The site on this Dabb family protein, from a Planctomycetota bacterium, poses a mixed chemical problem. Its β-sheet presents aliphatic side chains beside threonines and an aspartate, while an adjoining loop offers backbone hydrogen-bonding groups and a run of charged residues. A binder has to cover the nonpolar surface without stranding those polar groups away from water or a partner.

The target sequence is MSLEPFHHIVLFRVREGITLERVRRAREALAALVETLPGVRDFTVTENIAKEHDGYKLALISSFEDKRAYDIFARHPESMAVLEEFMSEVAEDHLVVQGSGS

The starting design, a 79-residue minibinder, is DEEEELEKLEKDIKEEVKKDGFDDIEKMVLFTIKKMDGKNYVLGLFKVKNDDKTKIVLYMYELDDDNKITDKVLELISQ

Predicted complex (target, then binder):
């Protein structure tokens, strides 16, 4: 049995006119949710400081103890609801990179 | 200063990506630093051209107390 951490990274292209306060509220809602979920190793929303970010100013950087823990998060009704609201209000677009690693 | 440190770190992570054979970096889409369990990590996500195809590569490295890259802790390469 191997415990292989699963990483889920999302870049969000932030809509024009969206305030930092609105972003903070979304971040806090996700943080509160993941504190109730098993197997979340890290869940960080941070600024993308790349000079060529193309409007992807915000990044979610998360890791889970394994793929199953990620699946629980990804399929959780509250996770889906919060992310859908975030996508509709804050993010114009997003990019996902995920996979297992050390 | 902090900006000089970040610029050096950006160059360092790009050099690591090139050492792995991704020497045609189109752009760095993500550059960020995160703290986890008392250690700092740097992440870079790159669009690269490899064999006339665009690929997305993500690299994550542990940093030492001097903000120098030490161990690679994650590598994700898209098809």
């Amino acid at each position: 049995m191997s415990l292989e951490p699963f990483h889920h990274i999302v870049l969000f292209r932030v809509r024009e006119g969206i305030t930092l306060e609105r972003v903070r509220r979304a971040r806090e809602a996700l943080a509160a949710l993941v504190e109730t979920l098993p197997g979340v190793r890290d869940f960080t929303v941070t600024e993308n400081i790349a000079k060529e970010h193309d409007g992807y100013k915000l990044a979610l950087i998360s890791s889970f103890e394994d793929k199953r823990a990620y699946d629980i998060f990804a399929r959780h009704p509250e996770s889906m609801a919060v992310l859908e609201e975030f996508m509709s209000e804050v993010a114009e677009d997003h990019l996902v990179v995920q996979g297992s690693g050390s | 200063d902090e900006e000089e440190e970040l610029e050096k770190l950006e160059k360092d992570i790009k050099e690591e990506v090139k050492k792995d054979g991704f020497d045609d970096i189109e752009k760095m889409v993500l550059f960020t630093i995160k703290k986890m369990d008392g250690k700092n990590y740097v992440l870079g996500l790159f669009k690269v051209k490899n064999d006339d195809k665009t690929k997305i590569v993500l690299y994550m490295y542990e940093l030492d107390d001097d903000n120098k890259i030490t161990d690679k802790v994650l590598e994700l390469i898209s098809q």

All structures and outcomes here are computed rather than measured, with each predicted complex scored at its interface.

At the start, binder strand 1 runs along the target loop, with V29 and F31 making hydrogen bonds through their backbone to target N48, and F31 also pairing with the backbone of target I49. On either side, binder K27 and K34 form salt bridges to target D54 and D42. Leucines from the binder's other strands cover the target sheet. Each mutant is compared with the reference, the best design so far, and every substitution is in the binder.

## Mutant 1: L30M, I33S

Together, L30M and I33S are predicted to be very harmful. Both lie in strand 1, where the reference's L30 rests against target L11 and N48, and I33 only grazes target T46. The mutant cannot be placed reliably, so it is unclear whether the flexible methionine or the loss of a strand-favoring isoleucine matters more.

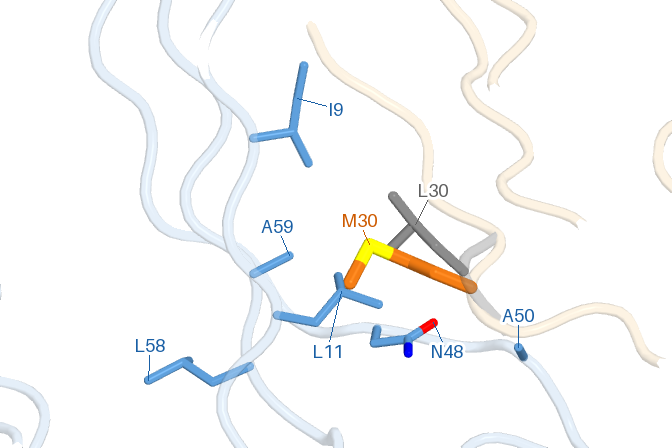
L30M is overlaid on the reference pose, with the old side chain in gray, the new one in orange, and target residues including L11, N48 and A59 in blue. In every panel, a dashed line is a polar contact in that particular model; the text goes by what most predictions agree on, which may be fewer bonds.

## Mutant 2: K27N, L30H, V73N

With K27N, L30H and V73N, the modelled interface deteriorates sharply. Asparagine lacks the charge that pairs binder K27 with target D54, and histidine brings a polar ring to the position facing target L11. Binder V73, in strand 4, is marginal to the site. Either strand 1 change could be costly, but no dependable pose emerges to show it.

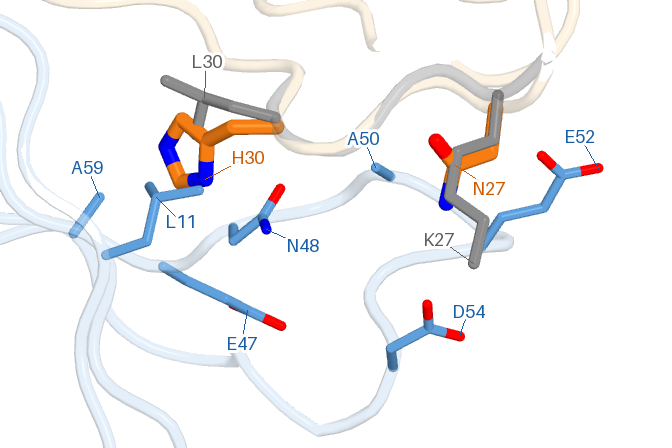
L30H and K27N are laid onto the reference pose near target L11, N48 and D54.

## Mutant 3: L30M, F31W

Pairing L30M with F31W is predicted to diminish binding. In the reference, F31 lies over target I49 and A50 while its backbone bonds to the loop. Tryptophan can make the same backbone bonds, but its larger ring may fit poorly. The mutant's placement is uncertain, and L30M could equally be responsible.

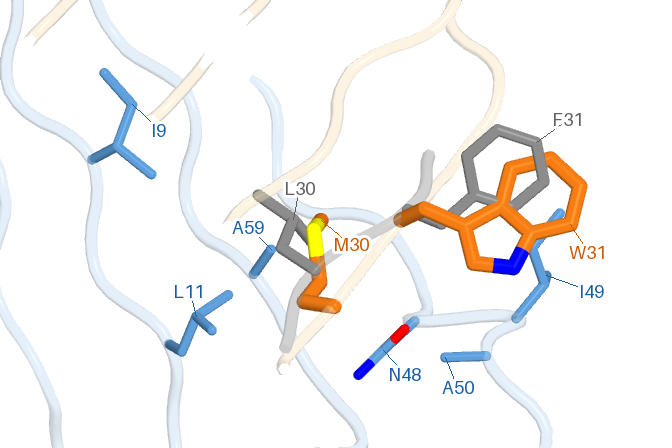
F31W and L30M are shown with target L11, N48, I49 and A50.

## Mutant 4: M28G, I56V

A binder carrying M28G and I56V is far less likely to bind, by the model. The old contacts do not explain this: M28 in strand 1 just brushes target A50 and E52, and I56 in strand 3 hardly reaches target V97. Glycine may loosen the binder's own strand, though there is no trustworthy complex to inspect.

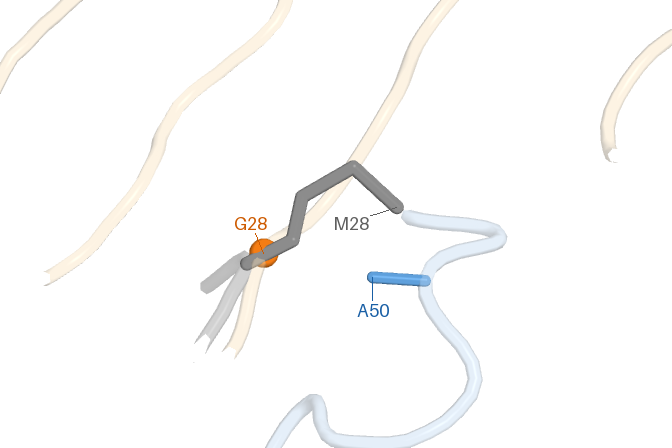
M28G is superimposed on the reference pose beside target A50.

## Mutant 5: L30H, T32Q, K34H

The combination of L30H, T32Q and K34H is far inferior by the score. It rewrites the face of strand 1 that meets the target sheet. In the reference, T32 sits on target T46 and hydrogen-bonds to the backbone of E47, while binder K34 reaches target D42 and I61. The model finds no convincing arrangement for the mutant, perhaps because nonpolar packing and a salt bridge are disturbed together.

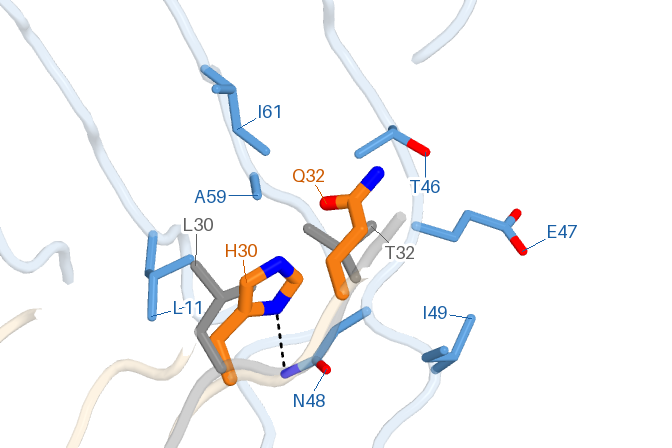
L30H and T32Q appear with target L11, T46, E47 and N48.

## Mutant 6: K27M, L30G, L45I

K27M, L30G and L45I are predicted to diminish binding severely. The binder gives up the charge facing target D54 and the whole side chain facing L11 and N48, and its strand 2 contact with target V97 changes shape. A cavity at position 30 is a plausible cost, but the pose is unresolved and the substitutions cannot be separated.

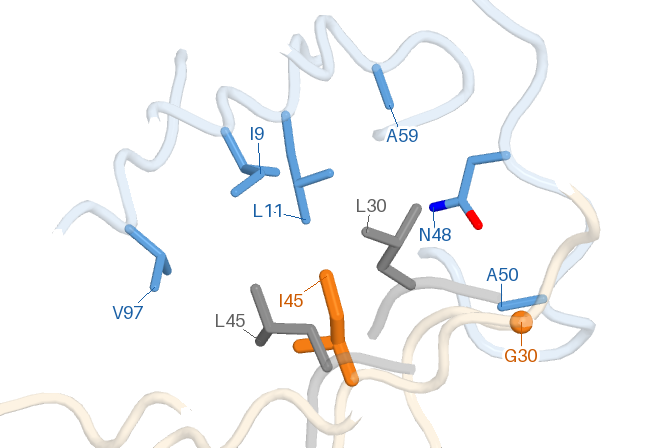
L30G and L45I are mapped onto the reference pose near target L11, N48 and V97.

## Mutant 7: E7N, V29S, K34S

The modelled interface deteriorates with E7N, V29S and K34S. Binder E7, in helix 1, has only a glancing contact with target K51, and V29 bonds to target N48 through its backbone, which serine could also do. Serine at 34, however, cannot replace lysine's salt bridge to target D42 and is unlikely to reach I61. Without a reliable pose, that explanation is tentative.

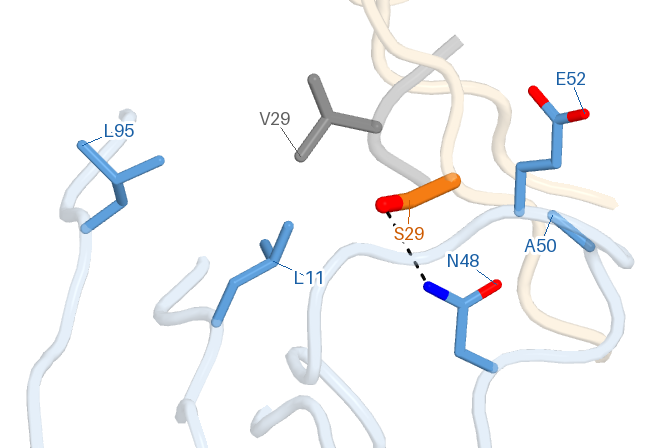
V29S is shown among target N48, A50 and E52.

## Mutant 8: V29L, M36R

V29L and M36R are predicted to boost binding greatly, and this mutant becomes the reference. Binder L29 keeps the backbone bond to target N48 and now lies against D54, as does binder K27. At the other end of strand 1, R36 retains methionine's packing against target D42 and adds a hydrogen bond to the backbone of R41, despite approaching that residue's positive charge. The longer side chains may secure both ends of the strand, but neither can be credited alone.

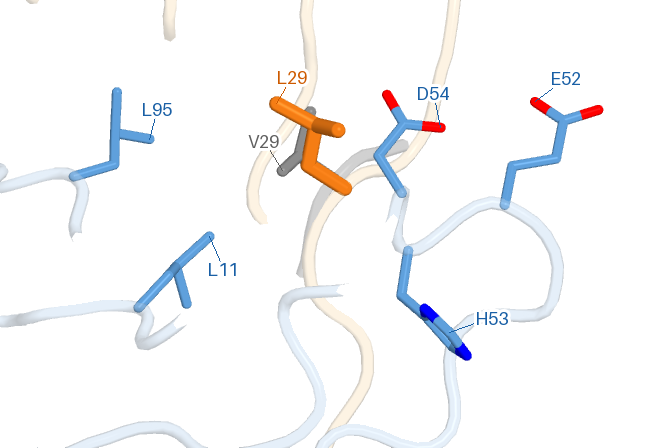
V29L is shown beside target E52, H53 and D54.

## Mutant 9: L30F, F31L

On this reference, L30F with F31L is predicted to be harmful. Binder F30 extends beyond leucine's partners to target T46, E47, Y56, L58 and A59, and L31 preserves the loop contacts of F31. Binder E3 also gains a salt bridge to target K51. Against this, binder L29 leaves target D54, and binder T32 loses its bond to the backbone of target E47. Broader contact does not pay here, and the contacts alone do not settle why.

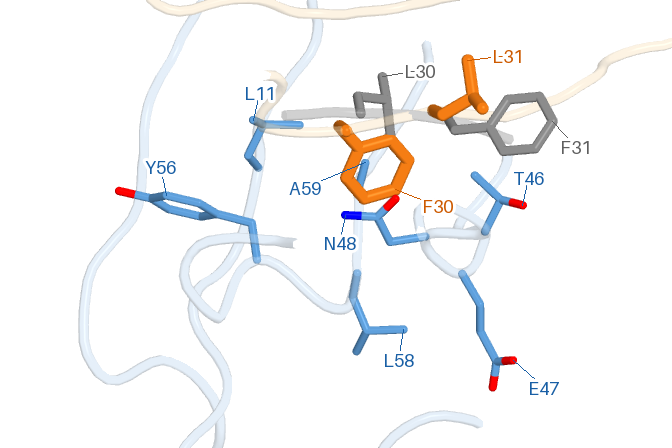
L30F and F31L appear with target L11, T46, N48, Y56 and A59.

## Mutant 10: F31L, N67M, E75Q

The mutant with F31L, N67M and E75Q is inferior by the score. Binder L31 again keeps the contacts of F31, while loop position 67 and strand 4 position 75 make no lasting contact before or after. Elsewhere, binder E7 and K27 gain polar links to the target loop, but L6 loses its packing on target I49, and K27 and L29 lose theirs on target D54. The lost packing may outweigh the gains.

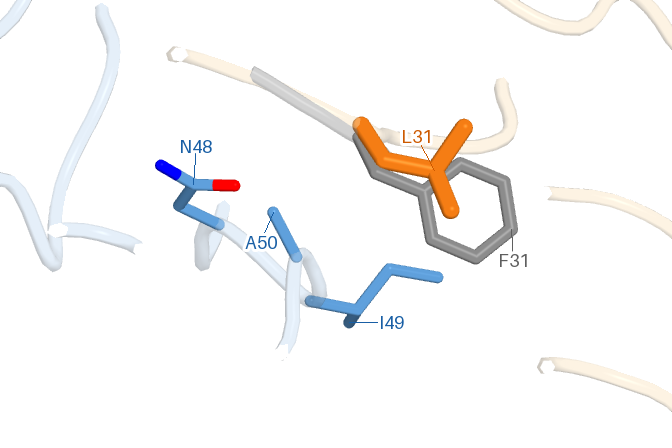
F31L is shown against target N48, I49 and A50.

## Mutant 11: M28L, L30F

By the model, M28L and L30F make the design much less likely to bind. Binder L28 settles onto target A50, which methionine only skimmed, and F30 again spreads toward target T46, L58 and A59. Binder E7 gains a salt bridge to target K51, while binder L29 loses touch with target D54. These mostly added contacts do not account for so large a decline.

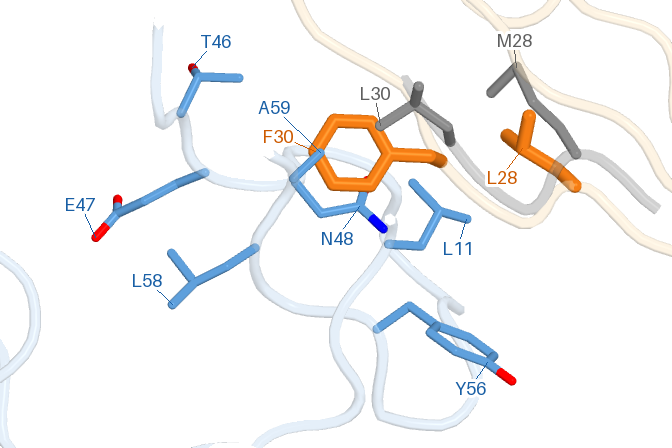
L30F and M28L are shown with target L11, T46, N48 and A59.

## Mutant 12: K34L, E75Q

The modelled interface improves with K34L and E75Q, and both pass into the new reference. Binder L34 gives up the salt bridge to target D42, keeps I61 and adds T46, which suggests that a nonpolar side chain suits this patch. Binder M28 and L30 gain packing on target A50 and A59, although some packing on target D54 and V97 is lost. Binder Q75 has no steady partner on the target, so K34L is the likelier cause, though it is not tested alone.

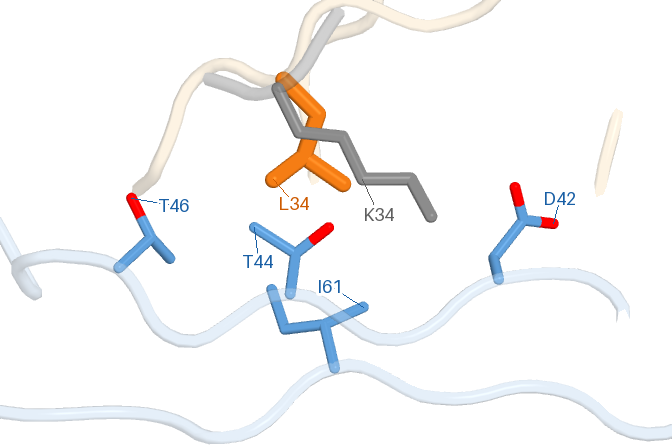
K34L is shown among target D42, T44, T46 and I61.

## Mutant 13: D1S, T32Q

Introducing D1S and T32Q is predicted to diminish binding. The binder's first residue has no stable contact in either form. Its Q32 keeps threonine's hydrogen bonds to target T46 and E47 and also reaches I49 and I61. Meanwhile, binder K27 loses a bond to the backbone of target E52, and binder L30 loses target A59, so the longer side chain may shift the strand in this setting.

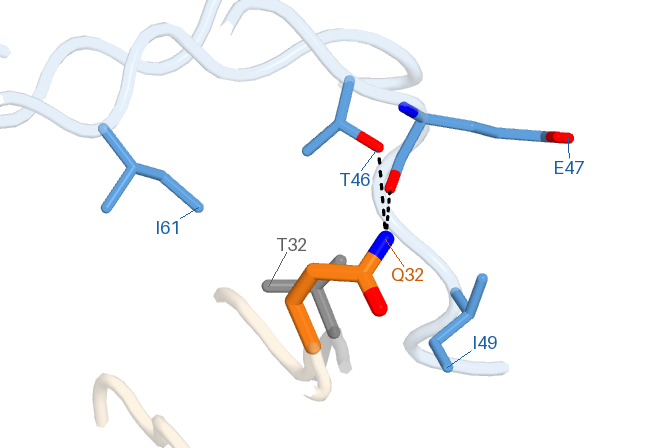
T32Q appears with target T46, E47, I49 and I61.

## Mutant 14: L34Y, L43Y

L34Y and L43Y are predicted to be harmless but bring no clear gain, so the reference stands. Binder Y34 trades target T46 and I61 for T44 and D42, hydrogen-bonding to the latter, while Y43 in strand 2 covers target I61 as leucine did. Binder M28 and L30 lose their packing on target A50 and A59. This part of the site seems to have room for aromatic rings, with gains and losses roughly cancelling.

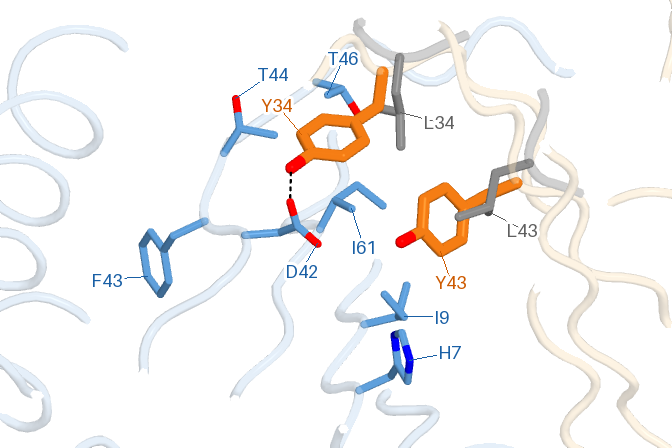
L34Y and L43Y are shown with target D42, T44, T46 and I61.

## Mutant 15: L6I, L45K

The pair L6I and L45K is predicted to be highly harmful. In the reference, L6 of helix 1 leans on target I49, and L45 of strand 2 covers target L11 and V97. Burying a lysine charge against those nonpolar residues is probably expensive. The mutant has no credible pose, however, and a contribution from L6I cannot be excluded.

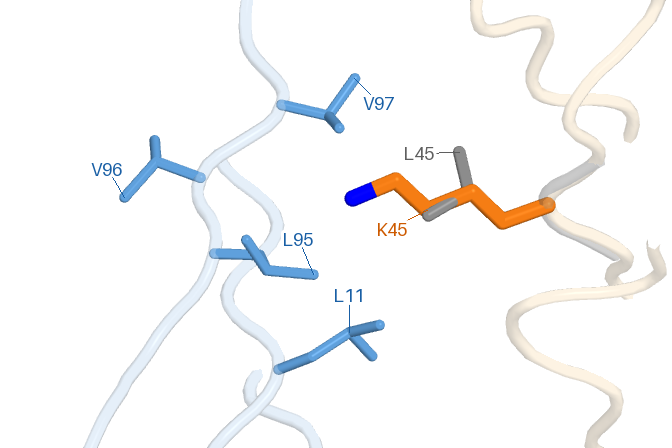
L45K is overlaid on the reference pose near target L11, L95 and V97.

## Mutant 16: L6N, L30F, F31L

With L6N, L30F and F31L, the design is superior by the score and becomes the reference. Binder N6 still touches target I49, L31 holds the loop contacts, and F30 adds target T46, E47, Y56 and L58. Binder L29 gains target Y56, while binder T32 and K27 lose their bonds to the target backbone.

The same L30F and F31L pair is unfavorable in mutant 9. The two sequences differ only by L6N, K34L and E75Q, so the reversal presumably involves one or more of these, although the contacts do not show which.

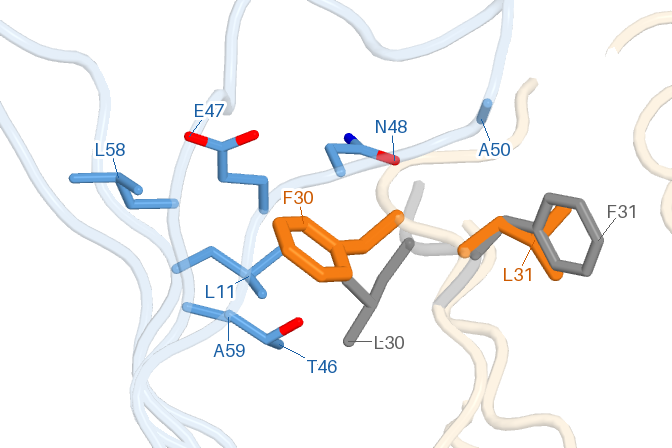
L30F and F31L are shown with target L11, T46, N48, A50 and A59.

## Mutant 17: M28L, T32Q, M60E

M28L, T32Q and M60E leave predicted binding about the same and are not carried forward. Binder L28 meets target A50 as methionine does, and position 60 in strand 3 makes no steady contact. Binder Q32 keeps target T46 and restores the bond to the backbone of E47. That gain may be offset as binder F30 and R36 lose packing on target Y56 and D42, respectively.

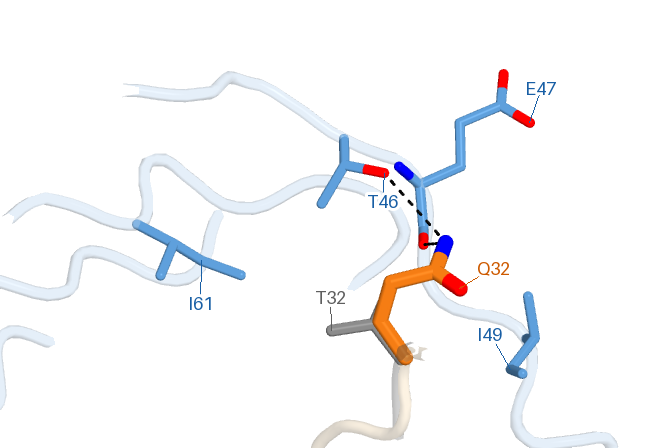
T32Q is shown beside target T46, E47, I49 and I61.

## What this target wants

The best design is mutant 16, which carries L6N, V29L, L30F, F31L, K34L, M36R and E75Q. It is far superior to the start by the score, and its interface is predicted with confidence.

Its sequence is DEEEENEKLEKDIKEEVKKDGFDDIEKMLFLTILKRDGKNYVLGLFKVKNDDKTKIVLYMYELDDDNKITDKVLQLISQ

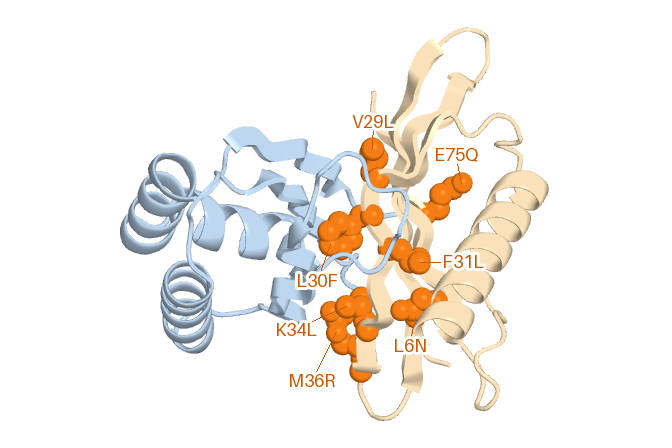
The whole final complex is shown with the target in pale blue, the binder in pale orange, and side chains that differ from the start as orange spheres.

The predictions favor a binder strand whose backbone, at positions 29 and 31, bonds to target N48 and I49, with substantial nonpolar side chains along it. Leucine serves at 29, and leucine or phenylalanine at 30 and 31, depending on the surrounding sequence. Position 30 faces target L11 and A59, while 31 covers target I49 and A50. Threonine suffices at 32 to hydrogen-bond with target T46, and no mutant with glutamine there comes out ahead. At 34, leucine suits target I61, and tyrosine is tolerated alongside Y43.

Around this core, the favored designs keep nonpolar residues at binder 43, 45, 58, 74 and 76 over the target sheet. Positive charges sit at the edges: in the final model, binder K27, K14 and R36 pair with target D54, E52 and D42, respectively.

The predictions disfavor mutants with glycine or serine in strand 1, histidine or methionine at 30, or lysine at 45, though each appears only alongside other substitutions. They also favor judging substitutions in combination, since added contacts alone do not reliably improve the modelled interface.